User: The target is a DUF6876 domain-containing protein from Rhodospirillales.

Target sequence: MPDTQRASADELRATIEQALAQHSGSLERFRHWAKRIIYTPGVADMAEICCAYWLIDLVASHQVNPSVRAEEFQVWTLTVAADRTALAVGDDGNGHGVARQVIEFTDFPLNEIKLYLDQGTLMLPGEY

Starting binder: MKKESEIIKEMRKLAKRRYKLGKELIKKGKVSKKEAEKFKEEVDKLLEKYLKNDEELIDKFLKILRKSSKYPVRDKFLSELSQ

This is the structural model for those sequences.
């Protein structure tokens, strides 16, 4: 019998990815409540659609570490495993990891997402 | 006067509530709007009363929230505090 729930999850992911791909850049910025970073409308849209405001908080929280904050360009990758565990990794854009955080459970709807932190501004790759 | 140890205790209390709200949301698919708004109001009070002038306390609150993020809270209300 077909797996209707798997097909629906794949369709949801494709829909989300399409919506996020529409963001190509803008001048509007939102300030994170802890003031370590700002973020773009694309990131705000991602957080709304994915119910993932915690991911913005996660990136901001790692900027408290001076050695992480010193990297002016960071690529943040969230990877979600089949068992709903996840790993967030911050790197310098050259494959050198500067931070990582294990997440024991998430309902994040995508299997992976990348965000760029460029001079304290968090954005979708299409907004770079 | 309320000193740093009492403020940190309040931070941990709020982080525990965020963790429980996130756990309920994941398990039940929803959380009470009333409880989410109450949590937001208490965070707003903490920020306004103690943290707005103290970047080190803000950093400590971020660290405390990060440690409690084993079950991330799906919520929109913390992003509104950044405005």
């Amino acid at each position: 019998m077909p797996d209707t729930q798997r097909a629906s999850a794949d369709e949801l992911r494709a829909t989300i990815e399409q919506a996020l791909a529409q963001h190509s850049g803008s001048l509007e910025r939102f300030r994170h409540w802890a003031k370590r970073i700002i973020y773009t409308p694309g990131v705000a849209d991602m957080a709304e659609i994915c119910c993932a405001y915690w991911l913005i908080d996660l990136v901001a929280s790692h900027q408290v570490n001076p050695s992480v904050r010193a990297e002016e360009f960071q690529v943040w990758t969230l990877t979600v495993a089949a068992d709903r565990t996840a790993l967030a990794v911050g790197d310098d854009g050259n494959g050198h990891g500067v931070a990582r955080q294990v997440i024991e459970f998430t309902d994040f709807p995508l299997n992976e997402i990348k965000l760029y932190l460029d001079q304290g501004t968090l954005m979708l790759p299409g907004e770079y | 006067m309320k000193k740093e140890s009492e403020i940190i205790k309040e931070m941990r209390k709020l982080a525990k509530r965020r963790y429980k709200l996130g756990k309920e949301l994941i398990k039940k698919g929803k959380v009470s709007k009333k409880e989410a708004e109450k949590f937001k109001e208490e965070v707003d009070k903490l920020l306004e009363k103690y943290l707005k002038n103290d970047e080190e306390l803000i950093d400590k609150f971020l660290k405390i929230l990060r440690k409690s993020s084993k079950y991330p809270v799906r919520d929109k209300f913390l992003s509104e505090l950044s405005q």

Advisor: Every structure and binding outcome discussed here is predicted by computation, not measured.

User: What does Arg18Lys + Pro72Ala do to the binder?

Advisor: It is predicted to strengthen binding greatly. In a binder loop, Ala72 keeps proline's packing against the target's Trp54 and Ile103 and adds backbone hydrogen bonds to Phe105, Thr106 and Asp107. Its neighbors Val73 and Arg74 gain contacts too. In helix 1, Lys18 gives up arginine's salt bridge to the target's Asp57. Alanine has the backbone NH that proline lacks, a plausible source of the gain, though neither edit is tested alone. This becomes the parent sequence.

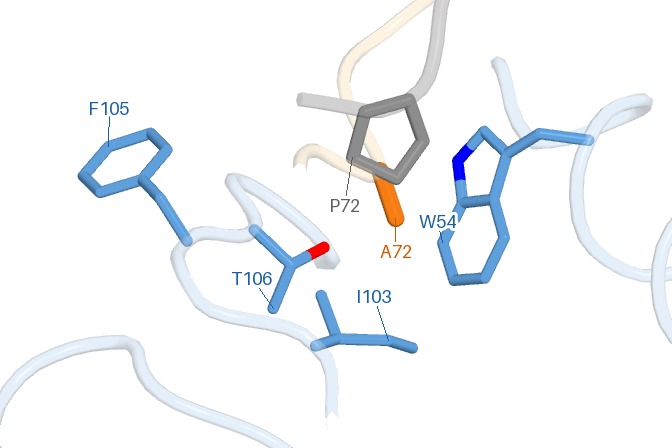
Pro72Ala beside the target's Trp54, Ile103, Phe105 and Thr106, with the old side chain gray, the new one orange and target residues blue. In every panel, a dashed line is a polar contact in that particular model; a bond that most other predictions lack is treated as absent in the text.

User: What about Leu47Tyr?

Advisor: The modelled interface improves. Leu47, in helix 2, only packs against the target's Trp33, whereas tyrosine also hydrogen-bonds to that residue's backbone. A ring tipped with a hydroxyl seems to suit this spot, even though the binder's Asp75 loses a backbone bond to the target's Cys51. Tyr47 is carried forward.

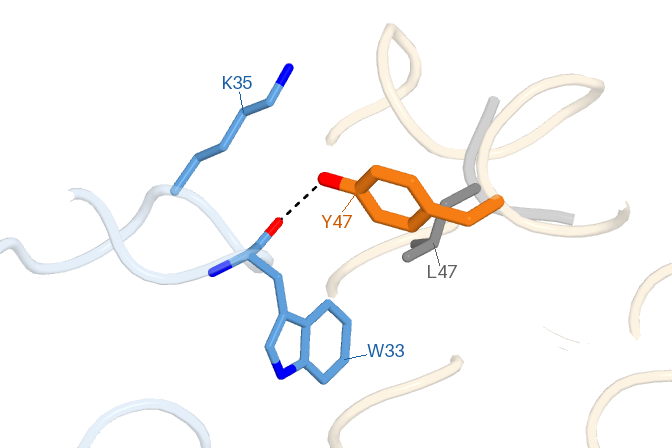
Leu47Tyr with the target's Trp33 and Lys35.

User: And Tyr47Ile + Lys76Arg?

Advisor: The calculation disfavors it. Ile47 still touches the target's Trp33 but cannot hydrogen-bond to its backbone. In the binder's loop, Arg76 keeps the salt bridge to the target's Glu48 and adds packing and a hydrogen bond with Tyr53. Losing the tyrosine hydroxyl is a likely cost, so the parent sequence stays.

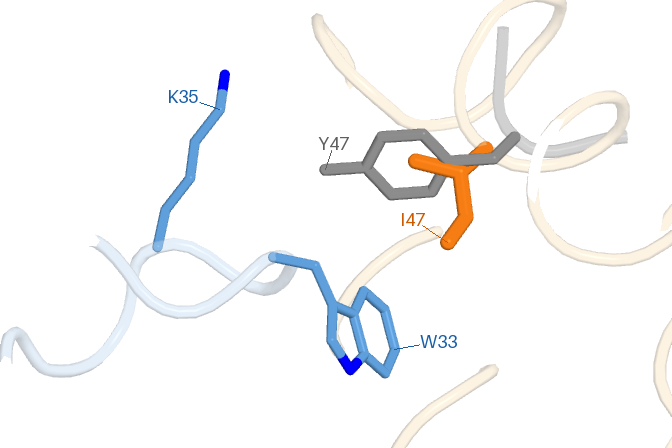
Tyr47Ile with the target's Trp33 and Lys35.

User: How does Ile26Phe + Tyr47His fare?

Advisor: The modelled interaction gets much weaker. Phe26, in helix 1, rests on the target's Phe105 as isoleucine does. His47, however, loses the hydrogen bond and only grazes the target's Trp33, perhaps because it is shorter than tyrosine. The binder's Arg74 also loses its salt bridge to the target's Asp107. Either edit could contribute.

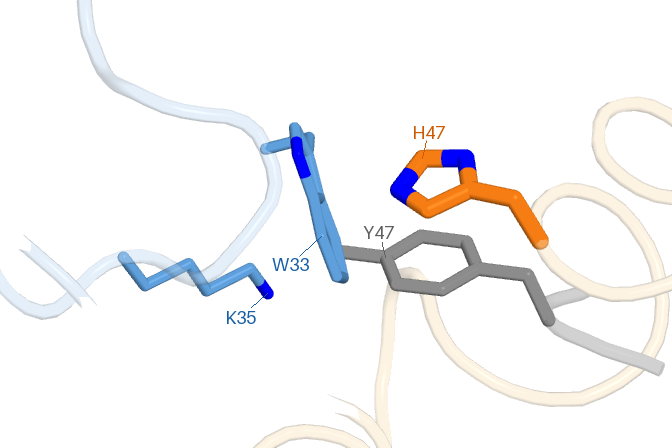
Tyr47His with the target's Trp33 and Lys35.

User: What happens with Ile26Asn + Lys63Arg?

Advisor: The modelled interface deteriorates sharply. Asn26 still meets the target's Phe105, and Arg63, in helix 3, still meets Val64, while the binder's Tyr71 comes away from the target's Glu104. These small changes hardly explain the drop, though a polar amide may be a poor partner for a phenyl ring.

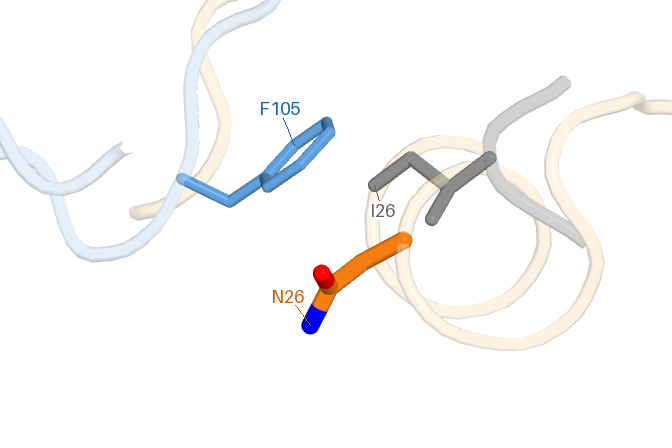
Ile26Asn with the target's Phe105.

User: How about Asp59Ala + Ser82Leu?

Advisor: This design is predicted to weaken binding. Ala59, in helix 3, keeps contact with the target's Val64 but forfeits the salt bridge to Arg36. Near the binder's C-terminus, Leu82 stays against the target's Trp33 but lacks serine's hydrogen bond to the Arg31 backbone. Each edit removes a polar link, and new contacts elsewhere apparently do not compensate.

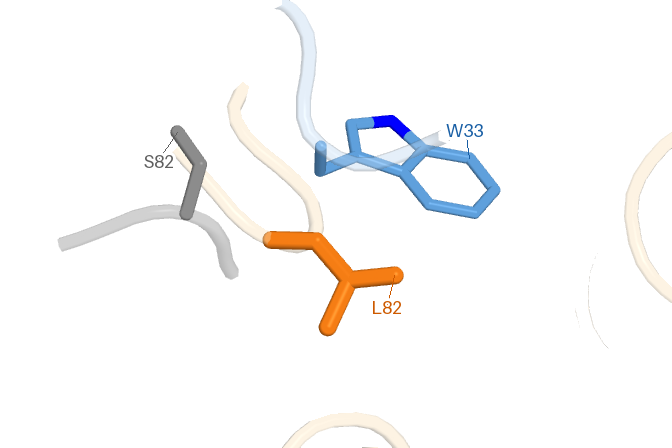
Ser82Leu with the target's Trp33, the old binder laid onto the new pose.

User: What comes of Ile58Trp + Phe61Arg?

Advisor: It is strongly disfavored, and the calculation cannot place the binder with confidence. In the parent sequence, these helix 3 residues cover the target's loop, Ile58 at Ala34 and Lys35, Phe61 at Trp33. Added bulk or a charge in that nonpolar patch could be disruptive, but the new contacts are unknown.

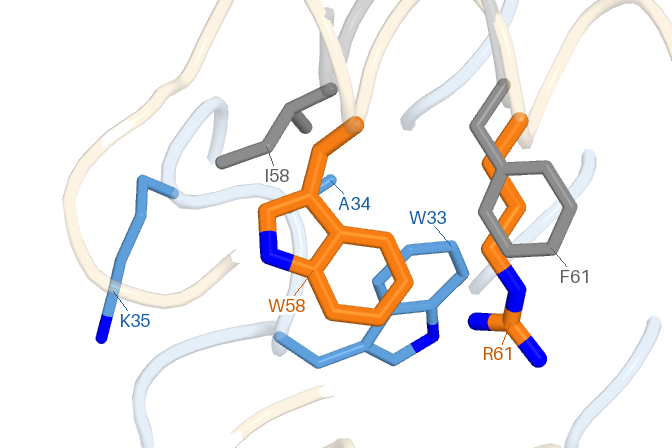
Ile58Trp + Phe61Arg with the target's Trp33, Ala34 and Lys35.

User: And Phe61Leu + Arg66His?

Advisor: Predicted binding weakens considerably. Leu61 still touches the target's Trp33, but the binder's Leu65 no longer does. In helix 3, His66 hydrogen-bonds to the target's Ser61 and Gln101, replacing arginine's bonds to His62 and the Ser61 backbone. Thinner cover on the tryptophan and histidine's shorter reach are both possible causes.

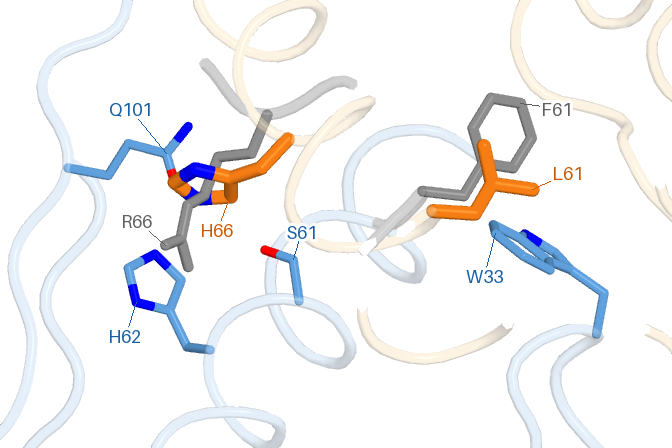
Arg66His + Phe61Leu with the target's Trp33, Ser61, His62 and Gln101.

User: What does Ala72Gly + Arg74Pro do?

Advisor: The modelled interface gets far worse. Without a methyl group, Gly72 stops packing on the target's Trp54 and Ile103, and its backbone bond to Asp107 goes too. Pro74 keeps contact with the target's Cys51 but has neither the charge nor the backbone NH to hold Asp107 as arginine does. Together they probably loosen this loop's grip.

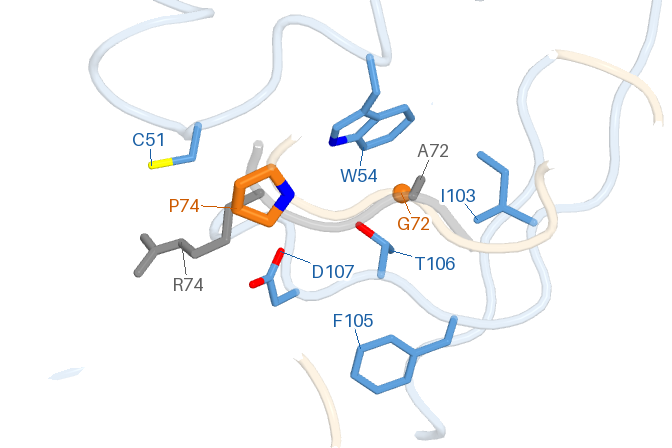
Ala72Gly + Arg74Pro with the target's Cys51, Trp54, Ile103, Phe105, Thr106 and Asp107.

User: What about Ala72Thr + Leu78Gln?

Advisor: The calculation disfavors this design heavily. Thr72 preserves the packing on the target's Trp54 and Ile103, but the backbone bond to Asp107 disappears, as do that residue's contact with the binder's Val73 and salt bridge with Arg74. Further along the loop, Gln78 leaves the target's Trp33 for Tyr53 and Asp57. A branched residue may fit poorly at 72, though the lost leucine contact could matter as much.

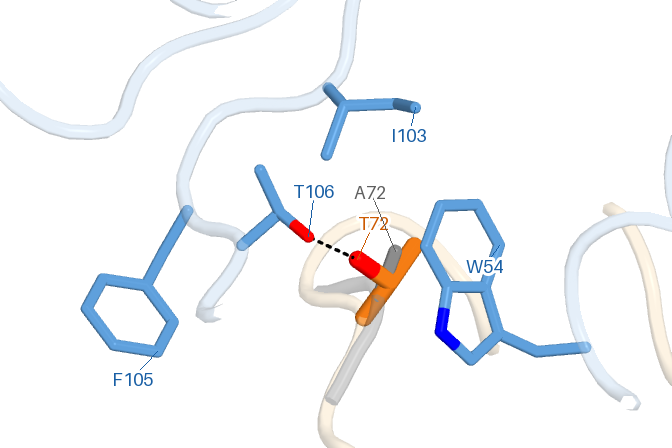
Ala72Thr with the target's Trp54, Ile103, Phe105 and Thr106.

User: How does Ile58Leu + Lys63Leu fare?

Advisor: The modelled interaction gets stronger. The binder's Leu58 keeps the target's Ala34 and Lys35 and now reaches Trp33, while Leu63 offers the target's Val64 a fully nonpolar partner. The binder's Ser82 also gains a hydrogen bond to the target's Trp33 backbone. Better hydrophobic fit is a reasonable reading, with the credit undivided. Both edits join the parent sequence.

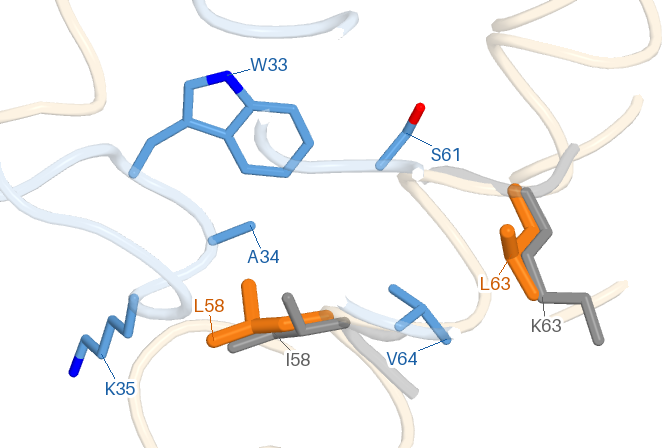
Ile58Leu + Lys63Leu with the target's Trp33, Ala34, Lys35, Ser61 and Val64.

User: And Ile26Val + Arg66Leu?

Advisor: This pair is predicted to weaken binding substantially. Val26 remains on the target's Phe105. Arg66 hydrogen-bonds to the target's Ser61 and His62 and lies against Gln101, but leucine merely touches Ser61. Losing that polar network looks like the larger change, although the smaller valine may contribute.

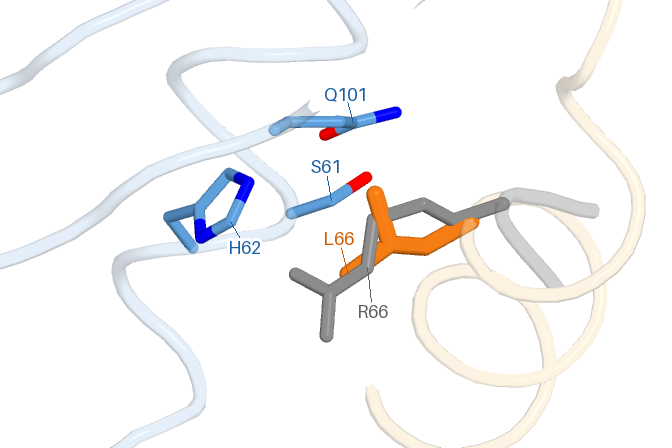
Arg66Leu with the target's Ser61, His62 and Gln101.

User: What happens with Arg66Leu + Arg74Ala?

Advisor: The modelled interface deteriorates badly. Leu66 again retains only a contact with the target's Ser61. Ala74 keeps the backbone hydrogen bond to the target's Asp107 and the contact with Cys51, but no longer packs against Asp107. The binder also sheds two positive charges, one beside an acidic target residue.

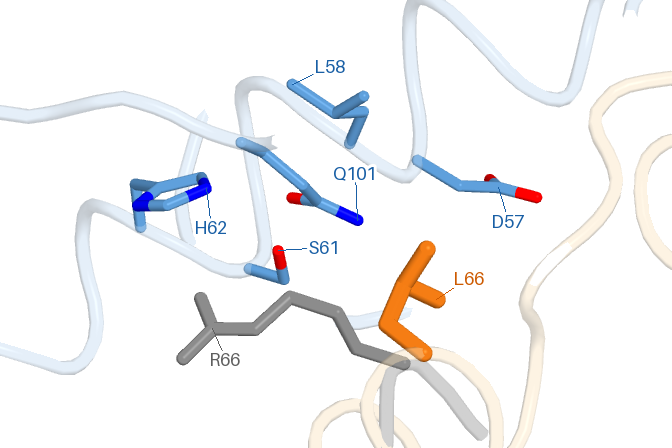
Arg66Leu with the target's Asp57, Leu58, Ser61, His62 and Gln101.

User: How about Arg66Leu + Phe77Trp?

Advisor: It is strongly disfavored by the calculation. Leu66 touches the target's Ser61 and Gln101 without hydrogen-bonding to either. Binder loop position 77 has no lasting target contact as phenylalanine or tryptophan. That points toward the missing arginine, although an indirect effect of the tryptophan remains possible.

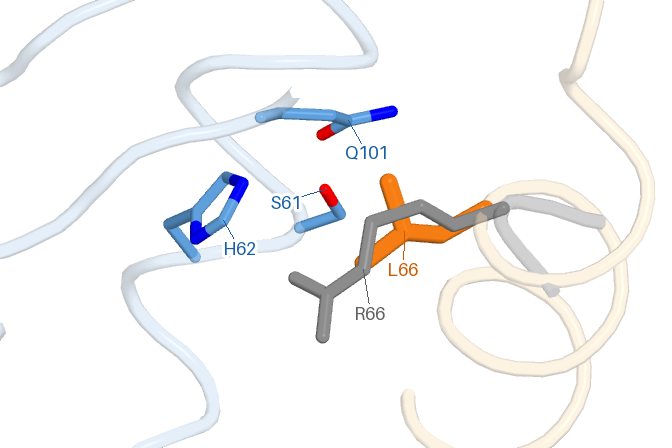
Arg66Leu with the target's Ser61, His62 and Gln101.

User: What does Leu63Phe + Lys76Arg do?

Advisor: The modelled interaction gets weaker. Phe63 loses leucine's contact with the target's Val64. Arg76 maintains the salt bridge to the target's Glu48 but comes off Tyr53. The binder's Arg66 also loses its bonds to the target's His62 and Ser61 backbone, so the bulky ring may unsettle that part of helix 3.

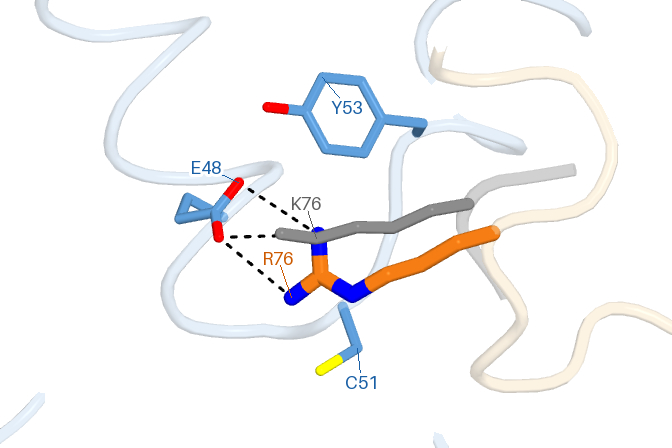
Lys76Arg with the target's Glu48, Cys51 and Tyr53.

User: And Leu58Ala + Arg66Leu?

Advisor: Predicted binding falls steeply. The binder's Ala58 reaches only the target's Ala34, giving up Trp33 and Lys35. Leu66 settles against the target's Asp57, Leu58 and Ser61, with no hydrogen bonds, and the binder's Tyr47 loses its bond to the target's Trp33 backbone. The new packing seems a poor substitute.

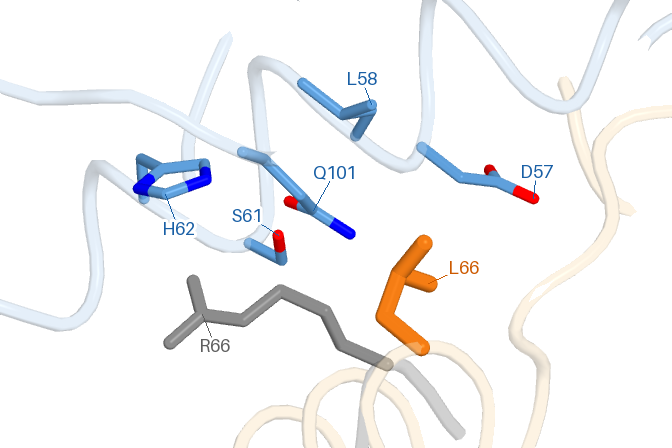
Arg66Leu with the target's Asp57, Leu58, Ser61, His62 and Gln101.

User: What comes of Leu58His + Asp59Tyr?

Advisor: The modelled interface deteriorates greatly, and the binder shifts position. His58 leaves the target's Trp33 and hydrogen-bonds to Arg36 and the Ala34 backbone. Tyr59 trades the salt bridge with the target's Arg36 for packing there and a hydrogen bond to Arg69. Meanwhile, the binder's Ile26 and Tyr47 lose the target's Phe105 and Trp33, respectively. The new bonds appear to come at the expense of established anchors.

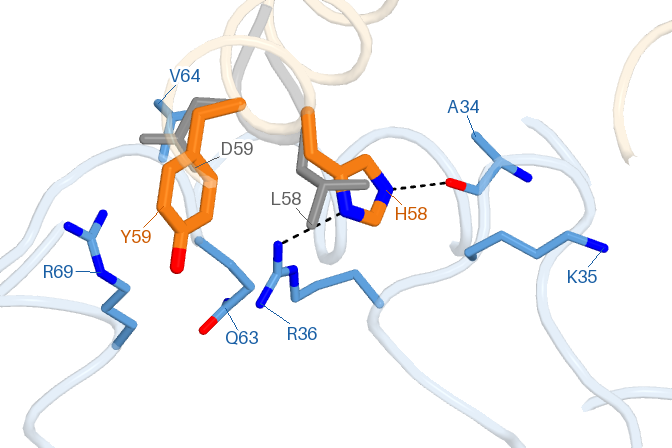
Leu58His + Asp59Tyr with the target's Ala34, Lys35, Arg36, Gln63, Val64 and Arg69, the old binder laid onto the new pose.

User: How does Leu65Glu + Arg74Ala fare?

Advisor: It is predicted to weaken binding. Leu65, in helix 3, packs on the target's Trp33, whereas glutamate loses that contact and sits near the target's Asp57, where like charges probably repel. Ala74 again keeps its backbone bond to the target's Asp107 but not the packing. The parent sequence stays.

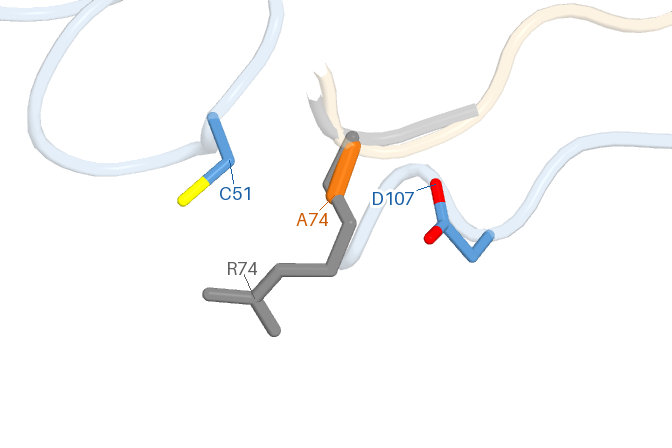
Arg74Ala with the target's Cys51 and Asp107.

User: Which design is best overall?

Advisor: The one carrying Arg18Lys + Leu47Tyr + Ile58Leu + Lys63Leu + Pro72Ala. It is predicted to bind far more strongly than the starting binder, with a confidently modelled interface.

Its sequence: MKKESEIIKEMRKLAKRKYKLGKELIKKGKVSKKEAEKFKEEVDKLYEKYLKNDEELLDKFLLILRKSSKYAVRDKFLSELSQ

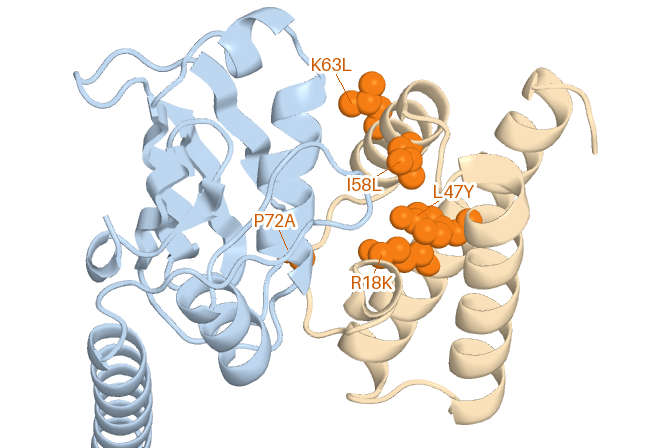
The whole final complex, with the target pale blue, the binder pale orange and side chains that differ from the start as orange spheres.

User: What does this target want from a binder?

Advisor: The predictions favor nonpolar cover around the target's Trp33, supplied by binder Leu58, Phe61, Leu62, Leu65 and Leu78, with Tyr47 and Ser82 hydrogen-bonding to the tryptophan's backbone. They also favor a binder loop that pairs with the target's backbone from Glu104 to Asp107, with Ala72 offering a free NH and a small side chain against the target's Trp54 and Ile103.

Around these sites, the favored binder puts Ile26 on the target's Phe105 and Leu63 on Val64. Its charged residues have specific target partners: Asp59 with Arg36, Arg66 with Ser61 and His62, Arg74 with Asp107, and Lys76 with Glu48.

The calculations disfavor designs that replace the binder's Arg66 or Tyr47, put proline, glycine or threonine at 72, or make 58 tiny, bulky or polar. They also argue against adding an acidic side chain near the target's Asp57. Most of these edits come in pairs, so the preferences are inferences, and only Leu47Tyr is tested alone.